Point mutations in a nanobody designed against a Nonomuraea STAS domain

The target was a STAS domain-containing protein from Nonomuraea: MLRVTVRRDRSAVVVALKGELDLHTQPLAEDAFAQVLTETAPHPSGVIADLSELTFCDSTGLSALISARHRLAADGRPLVLAGVHDRVTQVLSLTGLDRVFGCYATVAEAASALDQDG

The starting nanobody, numbered sequentially rather than by an antibody scheme, was: QVQLQESGGGLVQAGGSLRLSCAASEHTDSINVVGWFRQAPGKEREFVAAIIWSNGSRYYADSVKGRFTISRDNAKRTQYLQMSSLKPEDTAVYYCAALGEDEISLDPEDFDYWGQGTQVTVSS

Predicted complex (target, then binder):
Amino acid sequence: MLRVTVRRDRSAVVVALKGELDLHTQPLAEDAFAQVLTETAPHPSGVIADLSELTFCDSTGLSALISARHRLAADGRPLVLAGVHDRVTQVLSLTGLDRVFGCYATVAEAASALDQDG
Amino acid sequence: QVQLQESGGGLVQAGGSLRLSCAASEHTDSINVVGWFRQAPGKEREFVAAIIWSNGSRYYADSVKGRFTISRDNAKRTQYLQMSSLKPEDTAVYYCAALGEDEISLDPEDFDYWGQGTQVTVSS
Repeated sequence: MLRVTVRRDRSAVVVALKGELDLHTQPLAEDAFAQVLTETAPHPSGVIADLSELTFCDSTGLSALISARHRLAADGRPLVLAGVHDRVTQVLSLTGLDRVFGCYATVAEAASALDQDG
Repeated sequence: QVQLQESGGGLVQAGGSLRLSCAASEHTDSINVVGWFRQAPGKEREFVAAIIWSNGSRYYADSVKGRFTISRDNAKRTQYLQMSSLKPEDTAVYYCAALGEDEISLDPEDFDYWGQGTQVTVSS
């Protein structure tokens, strides 16, 4: 089961994922990122996927993040990951995605990085 | 606060149809997901269908796909569950539920607002 929340943190948008991100739940994550793409004002400097409350993920579930990154990049906005821990770290490393995404320990660090790169 | 009221339940023969309605109070801008859940005697409450208010995406439990349709009428602040090809296994109390803005979930434990429920009974 997955609960997704969307909020602003300074000039960034934070998409927080709580619970399990897998084949069954990835459509909810995809809908949340699609919602970010349709909300326009003010234009965010970037999007942060907050993974600190994920209790499980697999490579199929992480495909939602890859899709979101692609779509956000087409809109000129980066997607970075925050709150990466234990299980998430393992899957990101095994798939090589830790070299694809900017990864940060906290949302605050991710938000600061997005502001500096602007 | 959001208040939800279901209507349209009743007794119907197998193969029949019913349409459930869920009316919301005046603050639909504070709602992002409207869902229907059901509970049969002795069972846990289970997901039936949901619509994401912001983008119109619809979700259905596998057991009702192709038979049930969720829809909305924004002008009336009302959501509908059209149930067709009903089976005895669909017999349950049906609940309308809602989840606040900027949240997406299909888990009943995550929903903030609940209606009182309406009985649907499907006879053989």

All structures and binding effects described here were computed, and experiments would be needed to confirm them.

The first mutant, D102E, altered the nanobody's CDR3, where Asp102 packed against the target's strand residue Val6 and formed a backbone-to-backbone hydrogen bond with it. The mutant came out behind the starting design in the prediction and was dropped. It could not be placed reliably on the target. Glutamate keeps the negative charge on a longer side chain, which may have been harder to accommodate here.

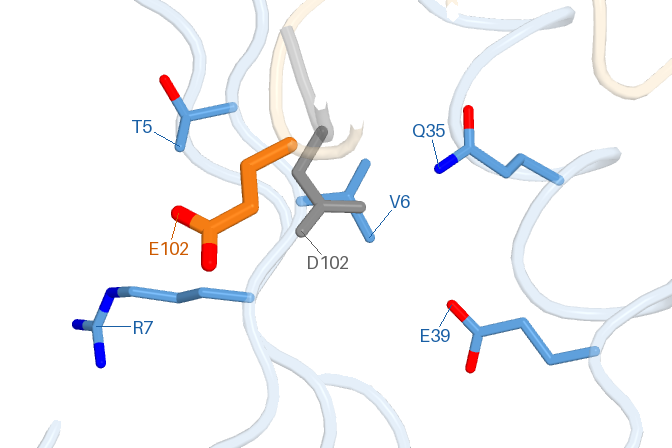
D102E near target Thr5, Val6, Arg7, Gln35 and Glu39, with the old side chain in gray, the new one in orange and target residues in blue. Only one of the repeated predictions is pictured each time, with dashes for its possible hydrogen bonds; some don't hold up in repeat predictions, and the text doesn't count them.

D107G removed the side chain of CDR3 residue Asp107, which rested against the target's Met1. Computed binding went down, so the starting design was retained. No dependable pose emerged, perhaps because glycine both gave up the packing and made the loop more flexible.

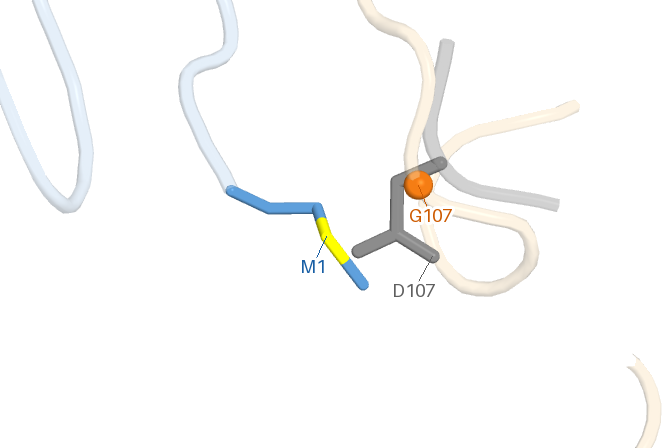
D107G beside target Met1.

D102N replaced the aspartate paired with target Val6 by an amide of similar size. This mutant outperformed the starting design in silico and became the best design so far. Asn102 kept the backbone hydrogen bond to Val6 but no longer packed against it. Since the target's Glu39 lay nearby, removing a negative charge may have relieved repulsion, which glutamate would not have done.

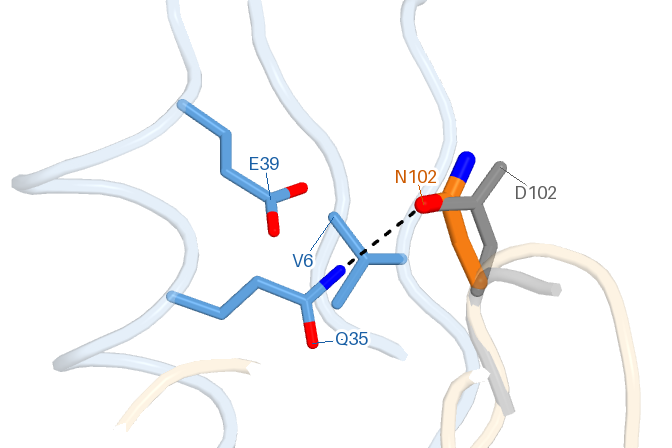
D102N with target Val6, Gln35 and Glu39.

D107G was then tried on the design carrying Asn102, again at the aspartate lying against target Met1. The result was a predicted loss, and Asp107 stayed. This time a pose was obtained, in which Gly107 only grazed Met1, suggesting that the side chain helped seat this part of CDR3.

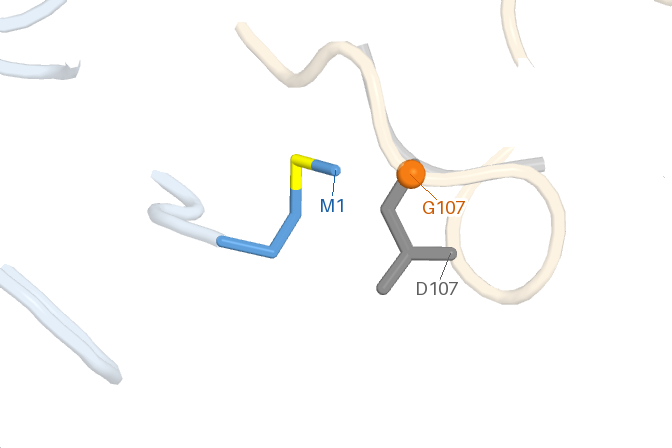
D107G and target Met1.

In CDR1, N32S shortened an asparagine that had hydrogen-bonded to the target's helix residue Gln35 at the start but by now scarcely reached it. The mutant came out ahead in the prediction and was carried forward. Ser32 was just as marginal a contact. Elsewhere, the nanobody's Tyr59 gained a hydrogen bond to the backbone of target Leu28, while its Ile104 stopped packing on target Asp31. The benefit may therefore have come indirectly, through a small shift in fit.

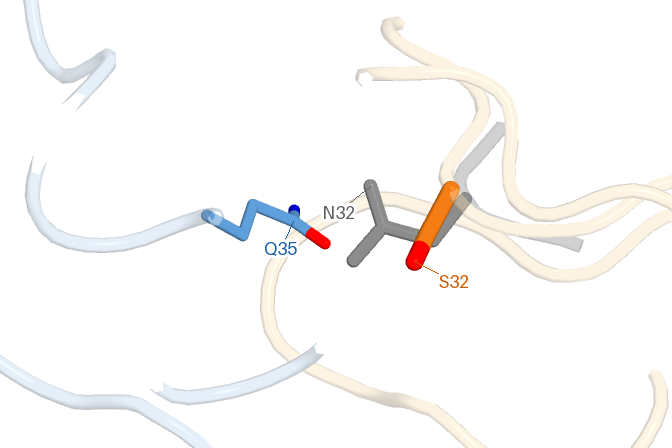
N32S next to target Gln35.

Y59V changed Tyr59 in CDR2, which packed on Pro27 and Leu28 of the target helix and hydrogen-bonded both to their backbone and to Asp31. It underperformed the best design so far by a wide margin in silico and was discarded. The model found no convincing pose. Valine probably lacked both the reach of the ring and any polar group to replace the hydroxyl.

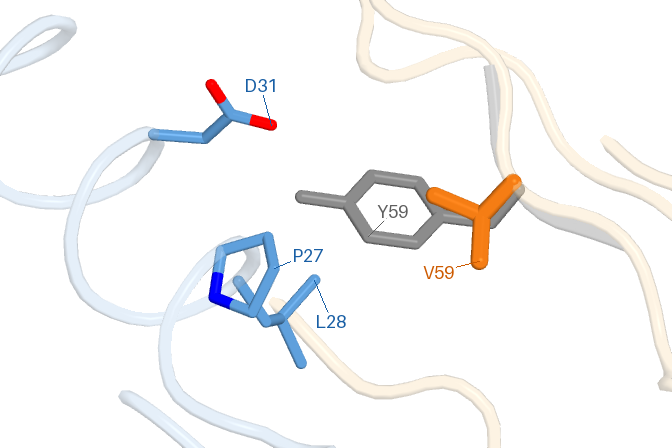
Y59V laid onto the earlier design's pose, with target Pro27, Leu28 and Asp31.

Y59I put a somewhat larger aliphatic residue in place of the same tyrosine, at its contact with target Pro27, Leu28 and Asp31. The predicted loss was large, and Tyr59 was kept. The binding position was again uncertain, suggesting that extra hydrophobic bulk could not substitute for a flat, hydrogen-bonding side chain.

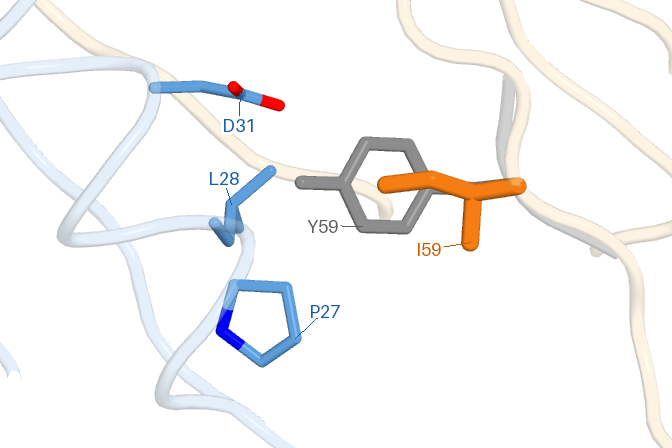
Y59I superimposed on the earlier design's pose beside target Pro27, Leu28 and Asp31.

N55V exchanged a CDR2 asparagine, then hydrogen-bonded to target Asp31, for a nonpolar residue. Computed binding went up, and this mutant became the best design so far. Val55 packed against Asp31 and Ala34 on the target helix. Covering that surface was probably worth more than an exposed hydrogen bond competing with water, especially as Asp31 had another partner in the nanobody's Tyr59.

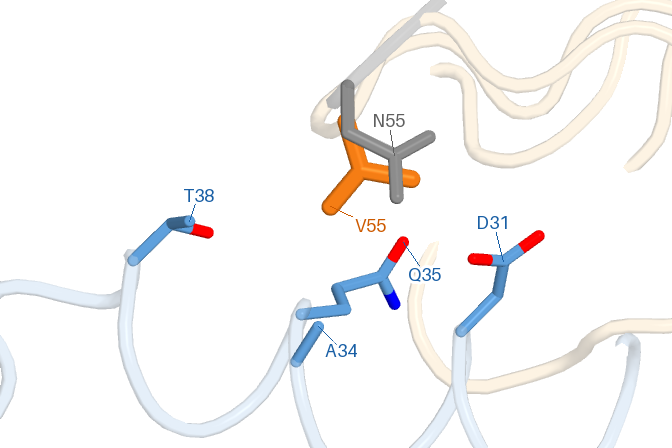
N55V with target Asp31, Ala34, Gln35 and Thr38.

Y59K introduced a positive charge where the tyrosine packed on target Pro27 and Leu28 and hydrogen-bonded to their backbone and to Asp31. The mutation was expected to reduce affinity and was not adopted, although the setback was smaller than with valine or isoleucine. Lys59 formed a salt bridge with Asp31, and the nanobody's Val55 gained packing on target Gln35. The charge pair seemed to compensate only partly for the lost contacts with Pro27 and Leu28.

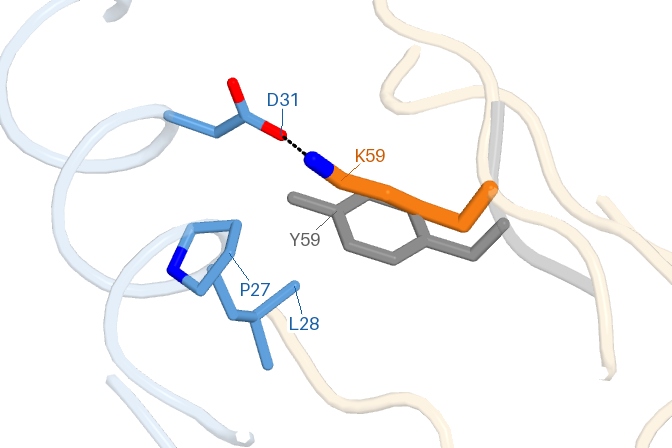
Y59K facing target Pro27, Leu28 and Asp31.

V55G stripped away the valine side chain lying against target Asp31 and Ala34. The mutant came out far behind in the prediction, so Val55 remained. Gly55 made no consistent contact, and the neighbouring Ser54 lost its hydrogen bond to target Gln35. Valine thus appeared to contribute packing of its own, and it may also have steadied CDR2.

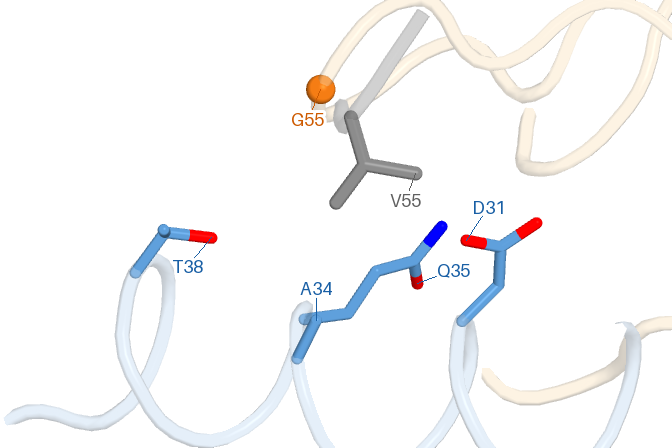
V55G near target Asp31, Ala34, Gln35 and Thr38.

N102L placed a hydrophobic side chain at the CDR3 position whose backbone paired with target Val6. Computed binding was essentially unchanged, and Asn102 was retained. Leu102 packed on target Val6, Gln35 and Glu39 and made a backbone hydrogen bond to Gln35 in place of the one to Val6. The nanobody's Ile104 regained contact with target Asp31, but its Ser54 lost both packing and hydrogen bonding to Gln35. These changes plausibly cancelled out, and the tie between two uncharged residues fitted the idea that negative charge was unwelcome here.

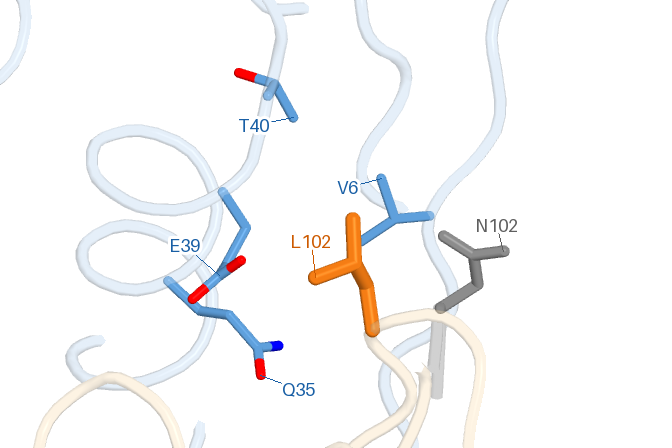
N102L among target Val6, Gln35, Glu39 and Thr40.

I104V trimmed a CDR3 isoleucine that bonded backbone-to-backbone with the target strand at Val4 and packed on the helix at Leu28 and Ala32. The mutant performed about equally in silico and was not carried forward. Val104 preserved all these contacts, so the extra carbon was apparently dispensable. In CDR2, Val55 shifted its packing from target Asp31 to Gln35, and Ser54 ceased to pack on Gln35.

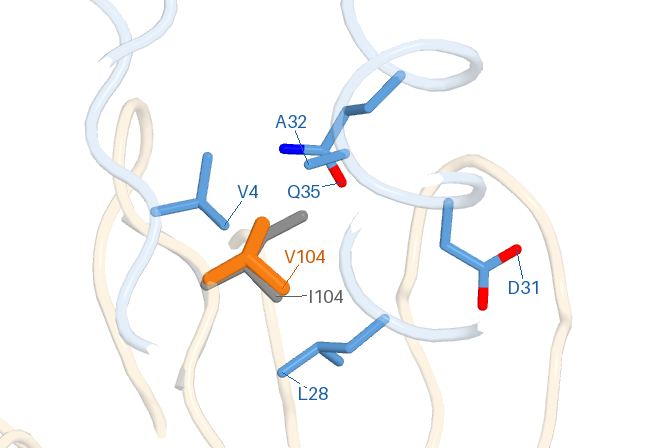
I104V with target Val4, Leu28, Asp31, Ala32 and Gln35.

Y59I was revisited with Val55 now present, again replacing the tyrosine that engaged target Pro27, Leu28 and Asp31. Computed binding fell sharply, and the mutant was set aside. It had no reliable pose, suggesting that the added packing at position 55 could not make up for the missing tyrosine.

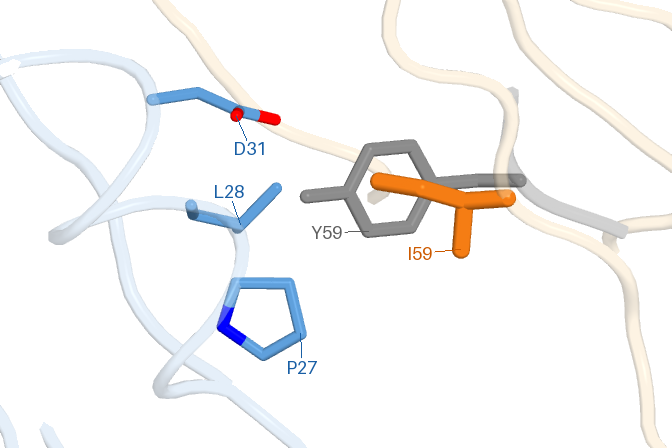
Y59I near target Pro27, Leu28 and Asp31.

E101P put a proline into CDR3 in place of a glutamate that had no lasting contact with the target. There was no appreciable predicted gain or loss, and Glu101 stayed. Pro101 also remained clear of the target, and the loop seemed to tolerate its restricted backbone.

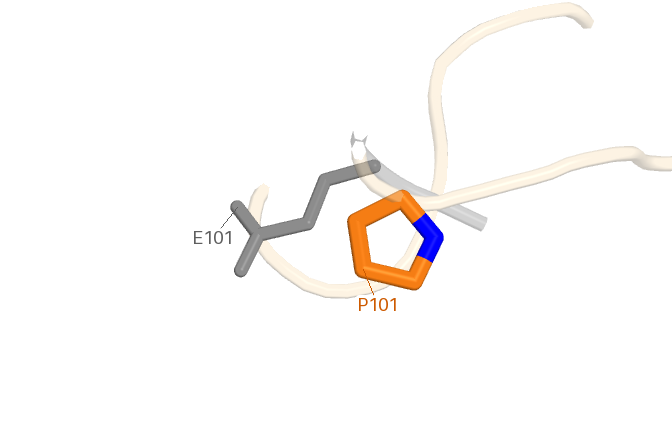
E101P, with no target residue close enough to be drawn.

L106V shortened the CDR3 leucine that packed against target Leu28. This mutant underperformed in silico and was rejected. Val106 still touched Leu28, so the contacts alone did not explain the loss. A shorter side chain, branched close to the backbone, may have fitted less snugly.

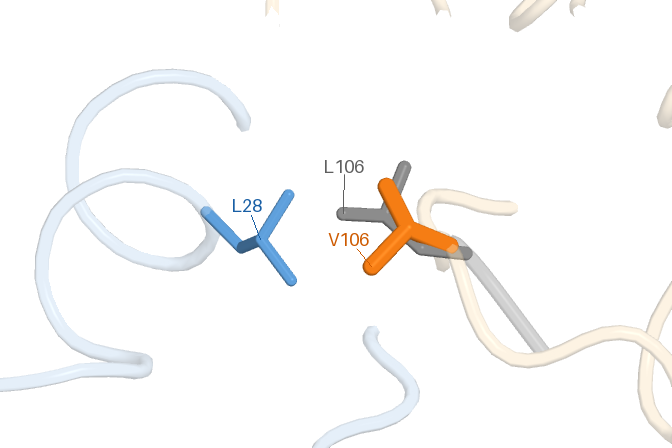
L106V against target Leu28.

I52A reduced to a methyl group the CDR2 side chain that lay against target Asp31. The change was expected to reduce affinity, and Ile52 was kept. Ala52 hardly reached Asp31. The nanobody's Ser54 lost its hydrogen bond and packing with target Gln35, and its Tyr59 no longer packed on target Pro27, although Ile104 picked up contact with Asp31. The isoleucine probably helped hold its CDR2 neighbours against the helix.

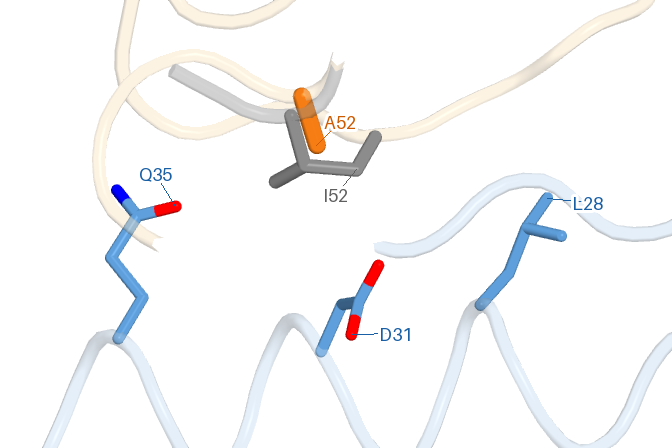
I52A with target Leu28, Asp31 and Gln35.

E103D shortened a CDR3 glutamate that formed a salt bridge with Arg3 and packed on Thr5, both in the target strand. It came out level with the best design so far in the prediction, leaving Glu103 in place. Asp103 maintained the salt bridge but not the Thr5 contact, which suggested that this packing contributed little.

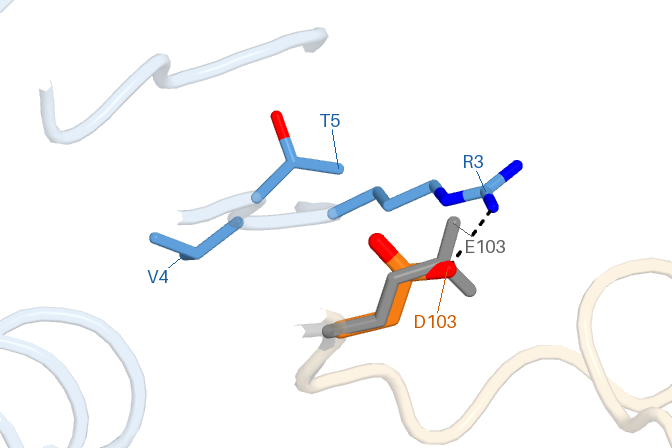
E103D alongside target Arg3, Val4 and Thr5.

Y59M offered a long, flexible side chain in place of the tyrosine packed on target Pro27 and Leu28 and hydrogen-bonded to their backbone and Asp31. It produced a large predicted loss and was discarded. The complex could not be modelled with confidence. Like valine and isoleucine, methionine has neither a ring nor a side-chain hydrogen-bond donor, so length alone was apparently insufficient.

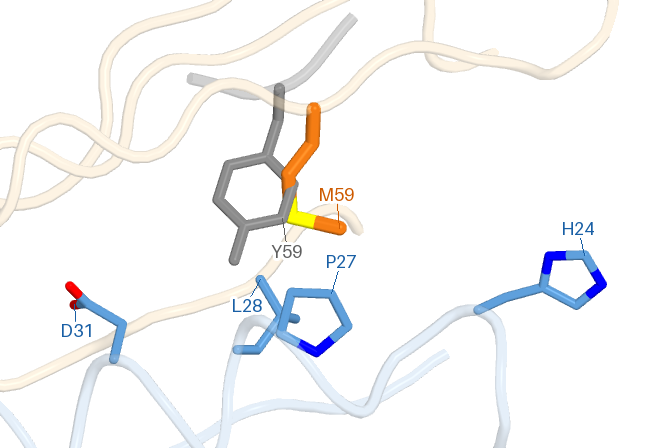
Y59M with target His24, Pro27, Leu28 and Asp31.

The best design overall combined D102N, N32S and N55V. It came out far ahead of the starting nanobody in the prediction, with a confidently modelled interface in which Ser32 now hydrogen-bonded to target Gln35.

Its sequence was: QVQLQESGGGLVQAGGSLRLSCAASEHTDSISVVGWFRQAPGKEREFVAAIIWSVGSRYYADSVKGRFTISRDNAKRTQYLQMSSLKPEDTAVYYCAALGENEISLDPEDFDYWGQGTQVTVSS

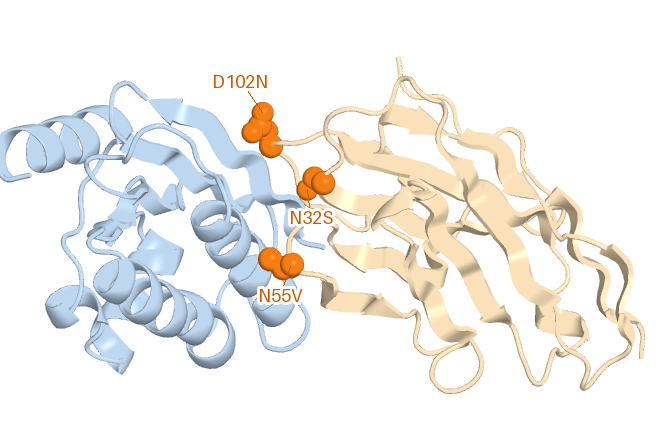
The whole final complex, with the target in pale blue, the nanobody in pale orange and side chains that differ from the start as orange spheres.

Taken together, the predictions favored a binder that engaged the target's helix and its N-terminal strand at once. On the helix, they favored tyrosine at nanobody position 59, combining packing on target Pro27 and Leu28 with hydrogen bonds to their backbone and to Asp31. They also favored nonpolar bulk from Ile52 and Val55 over target Asp31 and Ala34, and a small polar serine at position 32 near target Gln35. The nanobody's Ser54 and Ser57 hydrogen-bonded to Gln35 and Asp31, respectively, but were never varied.

Along the strand, the favored CDR3 paired its backbone with target Val4 and Val6. It carried an uncharged residue at 102, isoleucine or valine at 104, and leucine at 106 against target Leu28. Either acidic residue served at 103, sharing target Arg3 with the nanobody's Asp110. The predictions argued against replacing Tyr59, especially with a nonpolar side chain, and against negative charge at 102, glycine at 55 or 107, and shrinking Ile52 or Leu106.